# A Nanobody on a Bacterial Plasmid Stabilization Protein

The target is a plasmid stabilization protein from bacteria, and the binder is a nanobody.

Target sequence: MYSLKIHKEALKFIQSRSVSEKKIIKTKLNLLTENPFTHPRLDIKKMKGEEGVFRLRSGKIRIIYQVKESELLILVITAGFRGDIYKK

Starting binder sequence: QVQLQESGGGLVQAGGSLRVSCAASGRYIDGDDMAWFRQAPGKEREFLAAMDIIGGPEYGDSVRGRFTISRDYAKNSVDLQLDGLRPEDTAVYYCAAGRSVKDLRRPDEYDYWGQGTQVTVSS

Backbone model:
Amino acid sequence: MYSLKIHKEALKFIQSRSVSEKKIIKTKLNLLTENPFTHPRLDIKKMKGEEGVFRLRSGKIRIIYQVKESELLILVITAGFRGDIYKK
Amino acid sequence: QVQLQESGGGLVQAGGSLRVSCAASGRYIDGDDMAWFRQAPGKEREFLAAMDIIGGPEYGDSVRGRFTISRDYAKNSVDLQLDGLRPEDTAVYYCAAGRSVKDLRRPDEYDYWGQGTQVTVSS
């Protein structure tokens, strides 16, 4: 099982979602700690150009995370809506 | 597997303040639902405060407005600021951690517990 660390700005975005959206995101993050690479109930894609970086989709919300496999660590880097998440 | 250790307890006069801290080791607790409970002699364990991994804090009715739970992500800790302390706040204060906790107020939903820190409030 992986540990989970959430960057401040990603947490702020998630905390500002509705009660129902937060419950869904919490469930998906818990499932992510079981297998951060693939899961039947998760919409995961590997991010191009960055090693160990993935995207979890939850409706209109995208959560970008890095997997540090040697540390058994998932680092949530950012969360947002589609148009916002891909800005540099 | 996580180990929890409480600190910051002690003796304080009524009306005073203390900050108790729950340091975690073995994993980051960002992904755990975290709570504080207390138990006085002859009483059942009482829920004080909790933070799930993404939600705002919840507080027990007896401490709302006086106690403040917070996470210190840099120290991998969960702290409870105890303000306006009264003699009835005298108890052992326990930190607890769980995953996918459904009812943050229930002690039996938490898998990991610290040994506790004594808080004593004198008249």

All structures and binding outcomes here are computed; none is measured. Binder residues are numbered sequentially along the chain shown, not by an antibody scheme.

## The site

The binder faces two neighbouring surfaces of the target. One is a strand running from Ser3 to Ile6, with Leu73 close by. The other is helical: Leu11, Ile14, Ile25 and Leu29 give it greasy patches, and Lys22, Lys23 and Lys26 give it positive charge.

In the starting model, CDR1 lies along the strand, where binder Tyr28 packs on Ser3, Lys5 and Leu73. Binder Asp33 and Asp52 both form salt bridges with target Lys26. Binder Ile54, in CDR2, sits on the helices, and CDR3 reaches Met1, Tyr2, Asn30 and Thr33. Each trial below changes the parent, the best design so far.

## CDR1 on the strand, CDR2 on the helices

Trial 1 combines G31E and G55R. In the parent, Gly31 pairs backbone to backbone with target Leu4, while Gly55 only grazes Gln15. Predicted binding is far weaker, and the parent stays. The model no longer places the binder reliably, so there are no new contacts to read. Probably the bulk of a side chain is unwelcome where glycine had none, though the pair cannot show which substitution matters more.

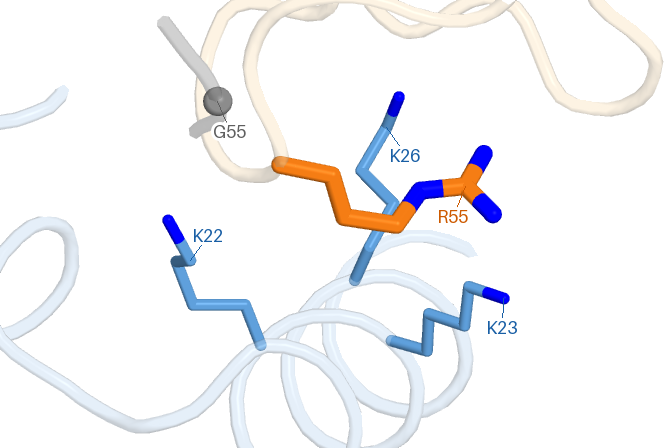
G55R in CDR2 near target Lys22, Lys23 and Lys26, with the old side chain in gray, the new one in orange and the target's residues in blue. In every panel, a dashed line is a polar contact in that particular model; a bond that most other predictions lack is treated as absent in the text.

Trial 2 combines I54F and R99N. Ile54 packs on target Ile14, Lys22 and Lys26; Arg99 packs on Met1 and hydrogen-bonds to Thr33 and the backbone of Tyr2. The modelled interface comes out about even, so the parent is kept. Phe54 spreads over more of the helical surface, adding Ile6, Leu11, Ile25 and Leu29, but Asn99 keeps only faint contacts. A larger greasy surface in CDR2 may be offsetting what the shorter side chain gives up in CDR3.

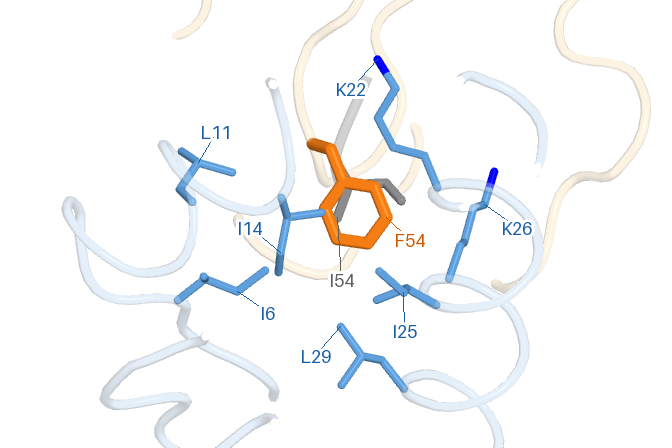
I54F against target Ile6, Leu11, Ile14, Lys22, Ile25, Lys26 and Leu29.

Trial 3 combines R27D and D30E. Arg27 lightly touches target Ser3, whereas Asp30 packs on Lys5 and hydrogen-bonds to the backbone of Ile6. The predicted effect is strongly negative, and the parent is unchanged. Again the model finds no dependable placement. Glu30 keeps the negative charge but is longer, and Asp27 reverses a charge; either could be at fault.

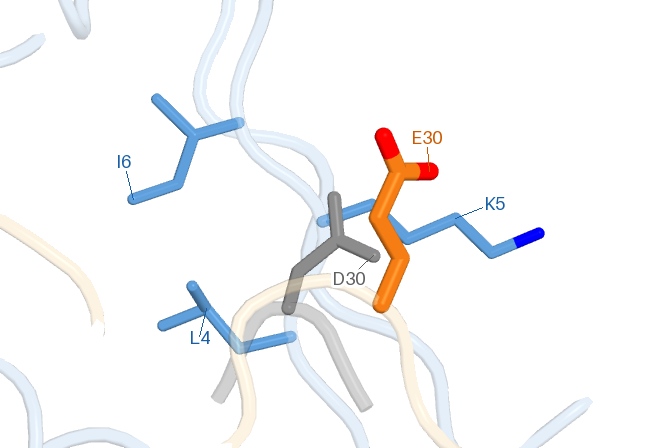
D30E beside target Leu4, Lys5 and Ile6.

## CDR3 at Asn30, CDR2 at Ile14

Trial 4 is S100A alone. Ser100 hydrogen-bonds to target Asn30. Predicted affinity increases, and the variant becomes the parent. Ala100 makes only slight contact with Asn30, so the contacts do not explain the gain. One possibility is that the serine's hydrogen bond does not repay the cost of burying a polar group.

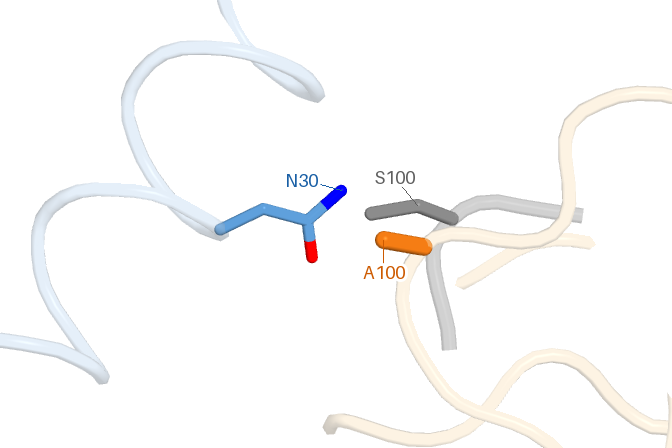
S100A at target Asn30.

Trial 5 combines D32Y and I54L. Asp32 has no steady contact with the target, and Ile54 packs on Ile14, Lys22 and Lys26. The modelled interaction gets much stronger, and both substitutions carry forward. Tyr32 still has no steady contact, while Leu54 adds Ile25 and a hydrogen bond from its backbone to Gln15. Arg27, Tyr28 and Val101 gain hydrogen bonds to the target, although Asp52 loses its salt bridge with Lys26. Leucine's shape may suit this greasy patch better, but the pair does not isolate its share.

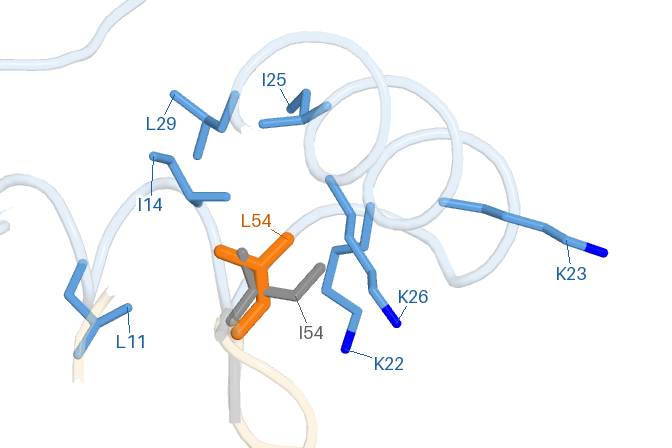
I54L among target Leu11, Ile14, Lys22, Lys23, Ile25, Lys26 and Leu29.

## Around Lys26

Trial 6 is D33N alone. Asp33 holds target Lys26 in a salt bridge. Predicted binding weakens greatly, and the parent stands. Asn33 still hydrogen-bonds to Lys26, so the contact survives without its charge. The likely reason is that a neutral partner holds a lysine less firmly than a negative one.

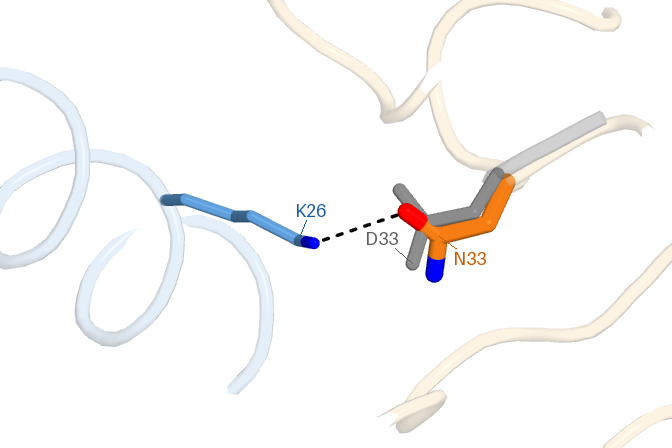
D33N facing target Lys26.

Trial 7 combines D30Y and D52Y. Asp30 packs on target Lys5, forms a salt bridge with it and hydrogen-bonds to the backbone of Ile6; Asp52 packs on Lys26. The modelled interface deteriorates badly, and the parent remains. No trustworthy arrangement of the complex emerges. Both substitutions remove a negative charge beside a lysine, which probably hurts, but their effects cannot be separated.

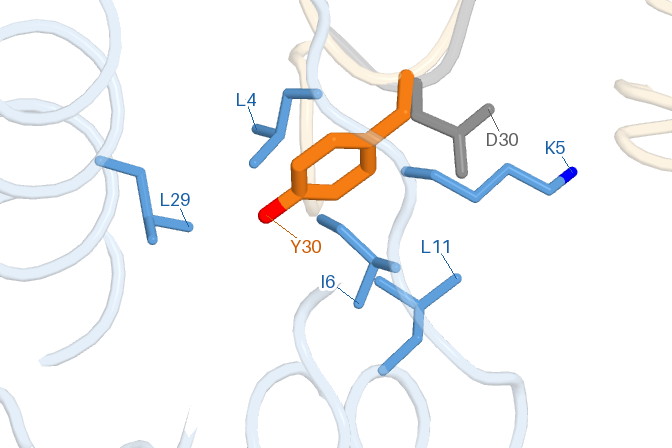
D30Y, laid onto the earlier design's pose, near target Lys5, Ile6, Leu11 and Leu29.

Trial 8 combines D33S and L54V. Asp33 has its salt bridge with target Lys26, and Leu54 packs on Ile14, Lys22, Ile25 and Lys26. Predicted affinity falls steeply, leaving the parent in place. Ser33 merely brushes Lys26, and the smaller Val54 reaches only Ile14 and Lys22. Asp52 regains a salt bridge with Lys26, but Asp30 loses its own with Lys5. Lost charge and lost greasy surface are both plausible causes.

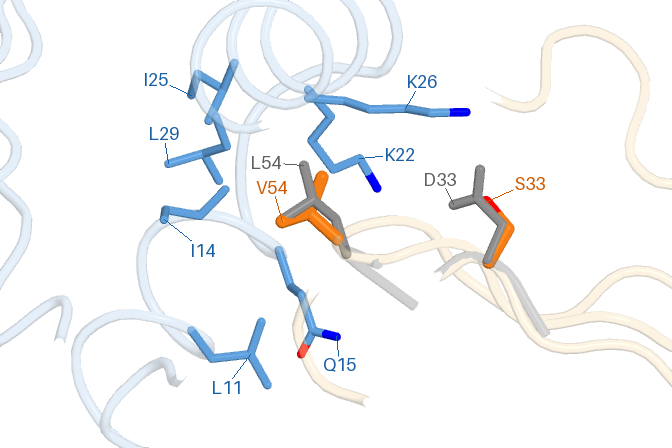
L54V and D33S near target Ile14, Lys22, Ile25 and Lys26.

Trial 9 combines D33Q and V101D. Asp33 again bridges target Lys26, to which the backbone of Val101 also hydrogen-bonds. Predicted binding is weaker, and the parent is retained. Gln33 has no steady contact, while Asp101 packs on Lys26 but gives up the backbone hydrogen bond. Asp52 forms a salt bridge with Lys26, which apparently does not make up for losing the charge at position 33.

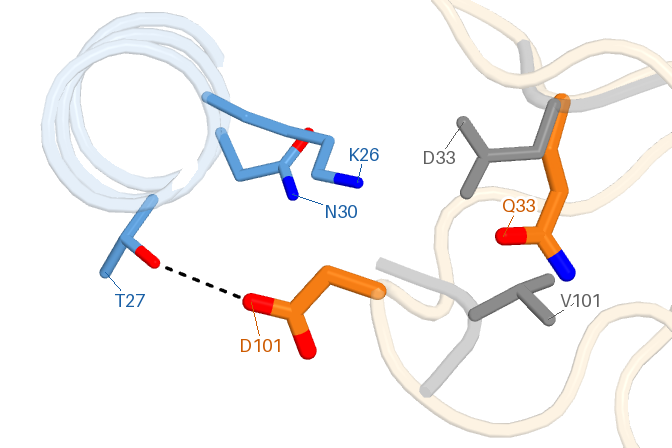
V101D and D33Q around target Lys26, Thr27 and Asn30.

Trial 10 combines D52Y and R99V. Asp52 packs on target Lys26; Arg99 packs on Met1 and hydrogen-bonds to Thr33 and the backbone of Asn30. The predicted effect is strongly negative, so nothing is carried forward. Tyr52 still packs on Lys26, but Val99 just skims Asn30, and Leu54 loses Lys22. Valine cannot replace arginine's polar contacts, a likely part of the loss.

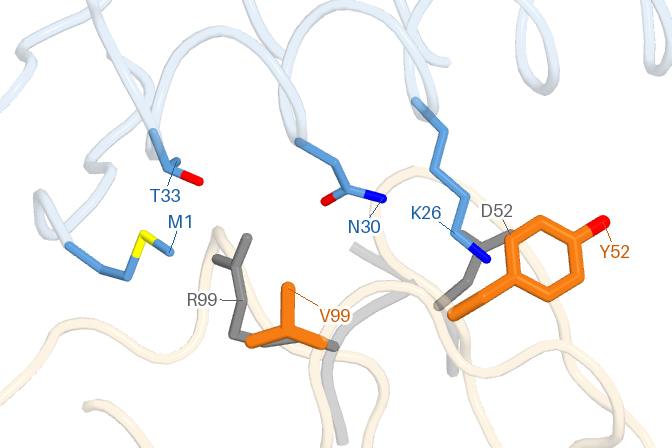
R99V and D52Y near target Met1, Lys26, Asn30 and Thr33.

## From the strand to Lys22

Trial 11 combines D30R and G55N. Asp30 has its salt bridge with target Lys5 and its hydrogen bond to the backbone of Ile6, and Gly55 grazes Gln15. The modelled interaction becomes much weaker, and the parent holds. The whole pose shifts: Arg30 packs on Leu11, Asn55 lightly touches Val19 and the nearby lysines, and Tyr28 loses Leu73. A positive side chain is probably repelled by Lys5, though Asn55 may contribute.

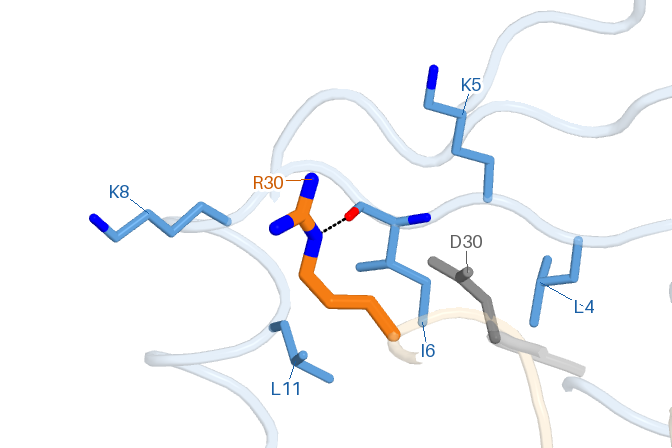
D30R beside target Lys5, Ile6, Lys8 and Leu11.

Trial 12 combines G56V and D108E. Neither Gly56 nor Asp108 has a steady contact with the target. The modelled interface improves, and the variant becomes the parent. Val56 now packs on Lys22, while Glu108 still touches nothing steadily. Tyr28 exchanges some strand contacts for a hydrogen bond to Glu71, and Arg99 hydrogen-bonds to Ser3. Val56's added greasy contact is a reasonable explanation, but the pair leaves it unproven.

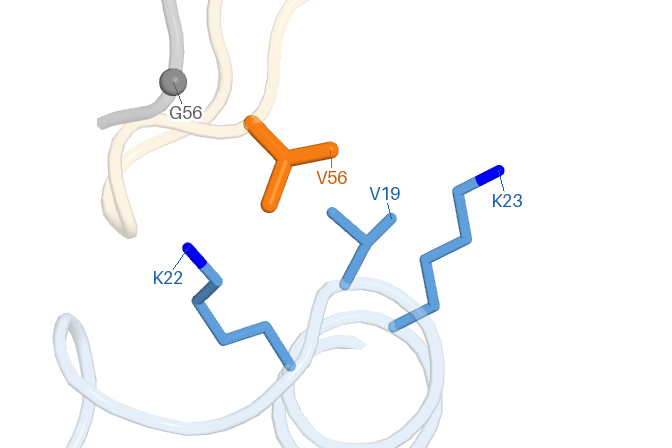
G56V near target Val19, Lys22 and Lys23.

Trial 13 is G31Q alone. Gly31 lightly touches target Leu4. Predicted affinity drops sharply, and the parent is unchanged. Gln31 brushes Ser3, Leu4 and Lys5, but neighbouring Tyr28 loses Ser3, Leu73 and its hydrogen bond to Glu71. The added side chain probably crowds the strand.

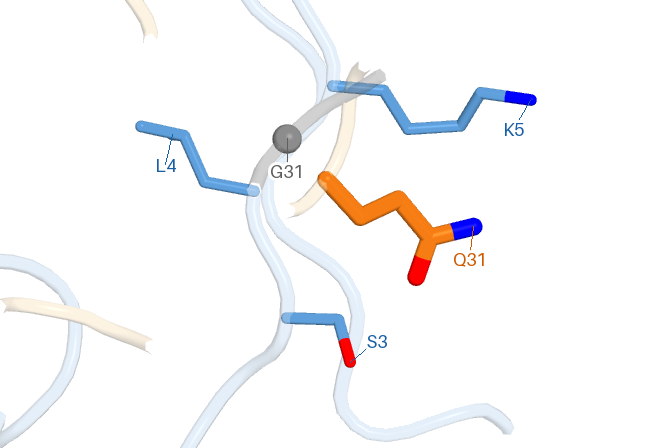
G31Q along target Ser3, Leu4 and Lys5.

Trial 14 combines D52Q and G55S. Asp52 packs on target Lys26, and Gly55 grazes Gln15. Predicted binding is much weaker, and the parent is kept. Gln52 still packs on Lys26, Ser55 has no steady contact, Leu54 loses Lys22, and Tyr28 loses its hydrogen bond to Glu71. Removing a negative charge near Lys26 may explain part of this.

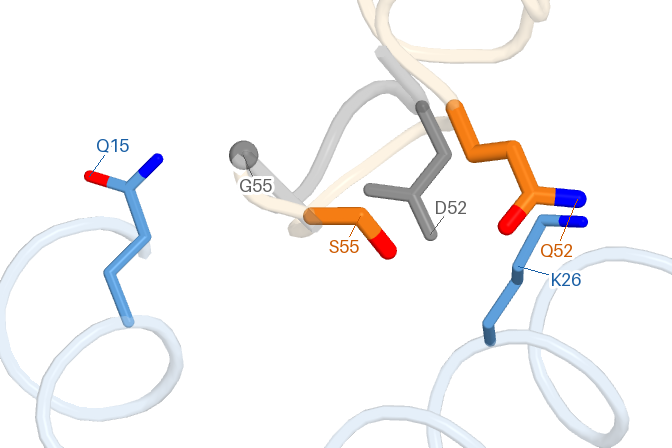
D52Q and G55S near target Gln15 and Lys26.

## CDR3 between Ser3 and Asn30

Trial 15 is R99M alone. Arg99 hydrogen-bonds to target Ser3. The modelled interface deteriorates severely, and the parent stays. Met99 packs on Met1 and Thr33, while Tyr28 loses Ser3 and Glu71, and Leu54 loses Ile25. Methionine offers greasy contact but no charge or hydrogen bond, which seems a poor exchange here.

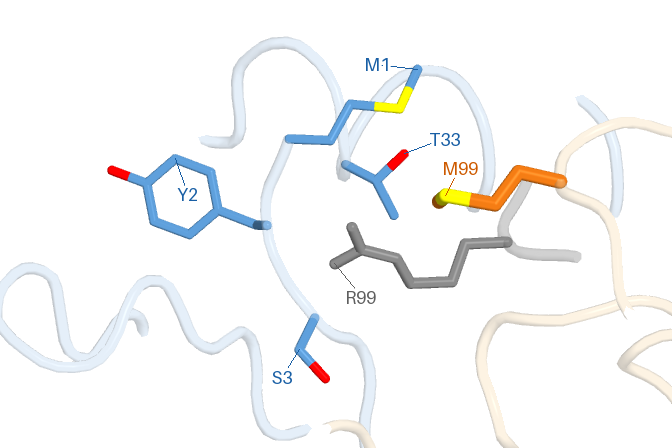
R99M near target Met1, Tyr2, Ser3 and Thr33.

Trial 16 is A100S alone, which restores the starting residue. Ala100 packs on target Asn30. The predicted effect is strongly negative, and the parent stands. Ser100 has only weak contacts, with no hydrogen bond to Asn30, while Tyr28 loses Ser3 and Glu71 and Asp30 loses its salt bridge with Lys5. This agrees with trial 4: a polar group seems to be a burden here.

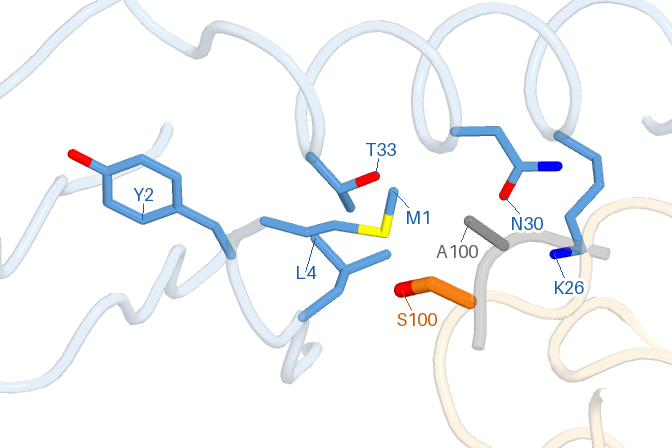
A100S near target Tyr2, Lys26, Asn30 and Thr33.

## The final design

The best design is the parent from trial 12, which carries S100A, D32Y, I54L, G56V and D108E. Its predicted binding is far stronger than that of the start.

Final binder sequence: QVQLQESGGGLVQAGGSLRVSCAASGRYIDGYDMAWFRQAPGKEREFLAAMDILGVPEYGDSVRGRFTISRDYAKNSVDLQLDGLRPEDTAVYYCAAGRAVKDLRRPEEYDYWGQGTQVTVSS

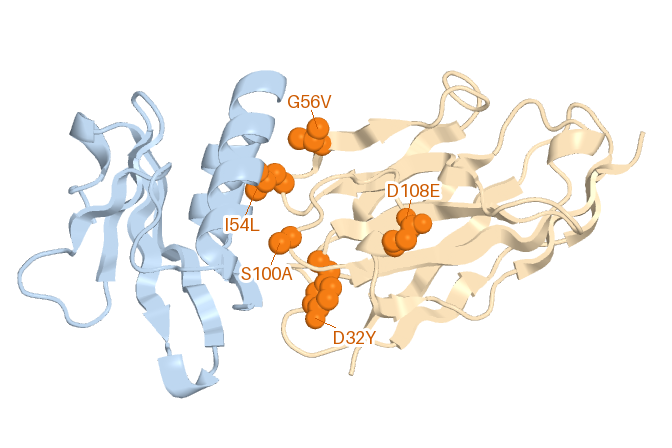
The whole final complex, with the target in pale blue, the binder in pale orange and the side chains that differ from the start as orange spheres.

## What this target wants from a binder

The predictions favor negative charge opposite the target's lysines. Position 33 gives the clearest case: Asp33 bridges Lys26, and even the closely similar asparagine is far worse. Asp30, facing Lys5, and Asp52, facing Lys26, look valuable too, but they were only ever changed alongside other residues. At position 30, charge alone may not be enough, since glutamate also fails in its pair.

Position 54 calls for a greasy side chain that covers Ile14, Ile25 and the lysines' flanks. Leucine appears in the strongest combination, phenylalanine in an even one and valine in a poor one, always with a partner substitution. A valine at position 56 probably helps by packing on Lys22.

Position 31 favors glycine, since glutamine alone is costly there. Position 55 may also need to stay small, but no trial isolates it. In CDR3, position 100 favors alanine over serine in both directions, and position 99 favors arginine over methionine. The even result with asparagine at 99, paired with I54F, leaves open how strict that need is.

What the predictions advise against, then, is neutralizing Asp33, adding a side chain at Gly31, or giving up Arg99 for purely greasy contact.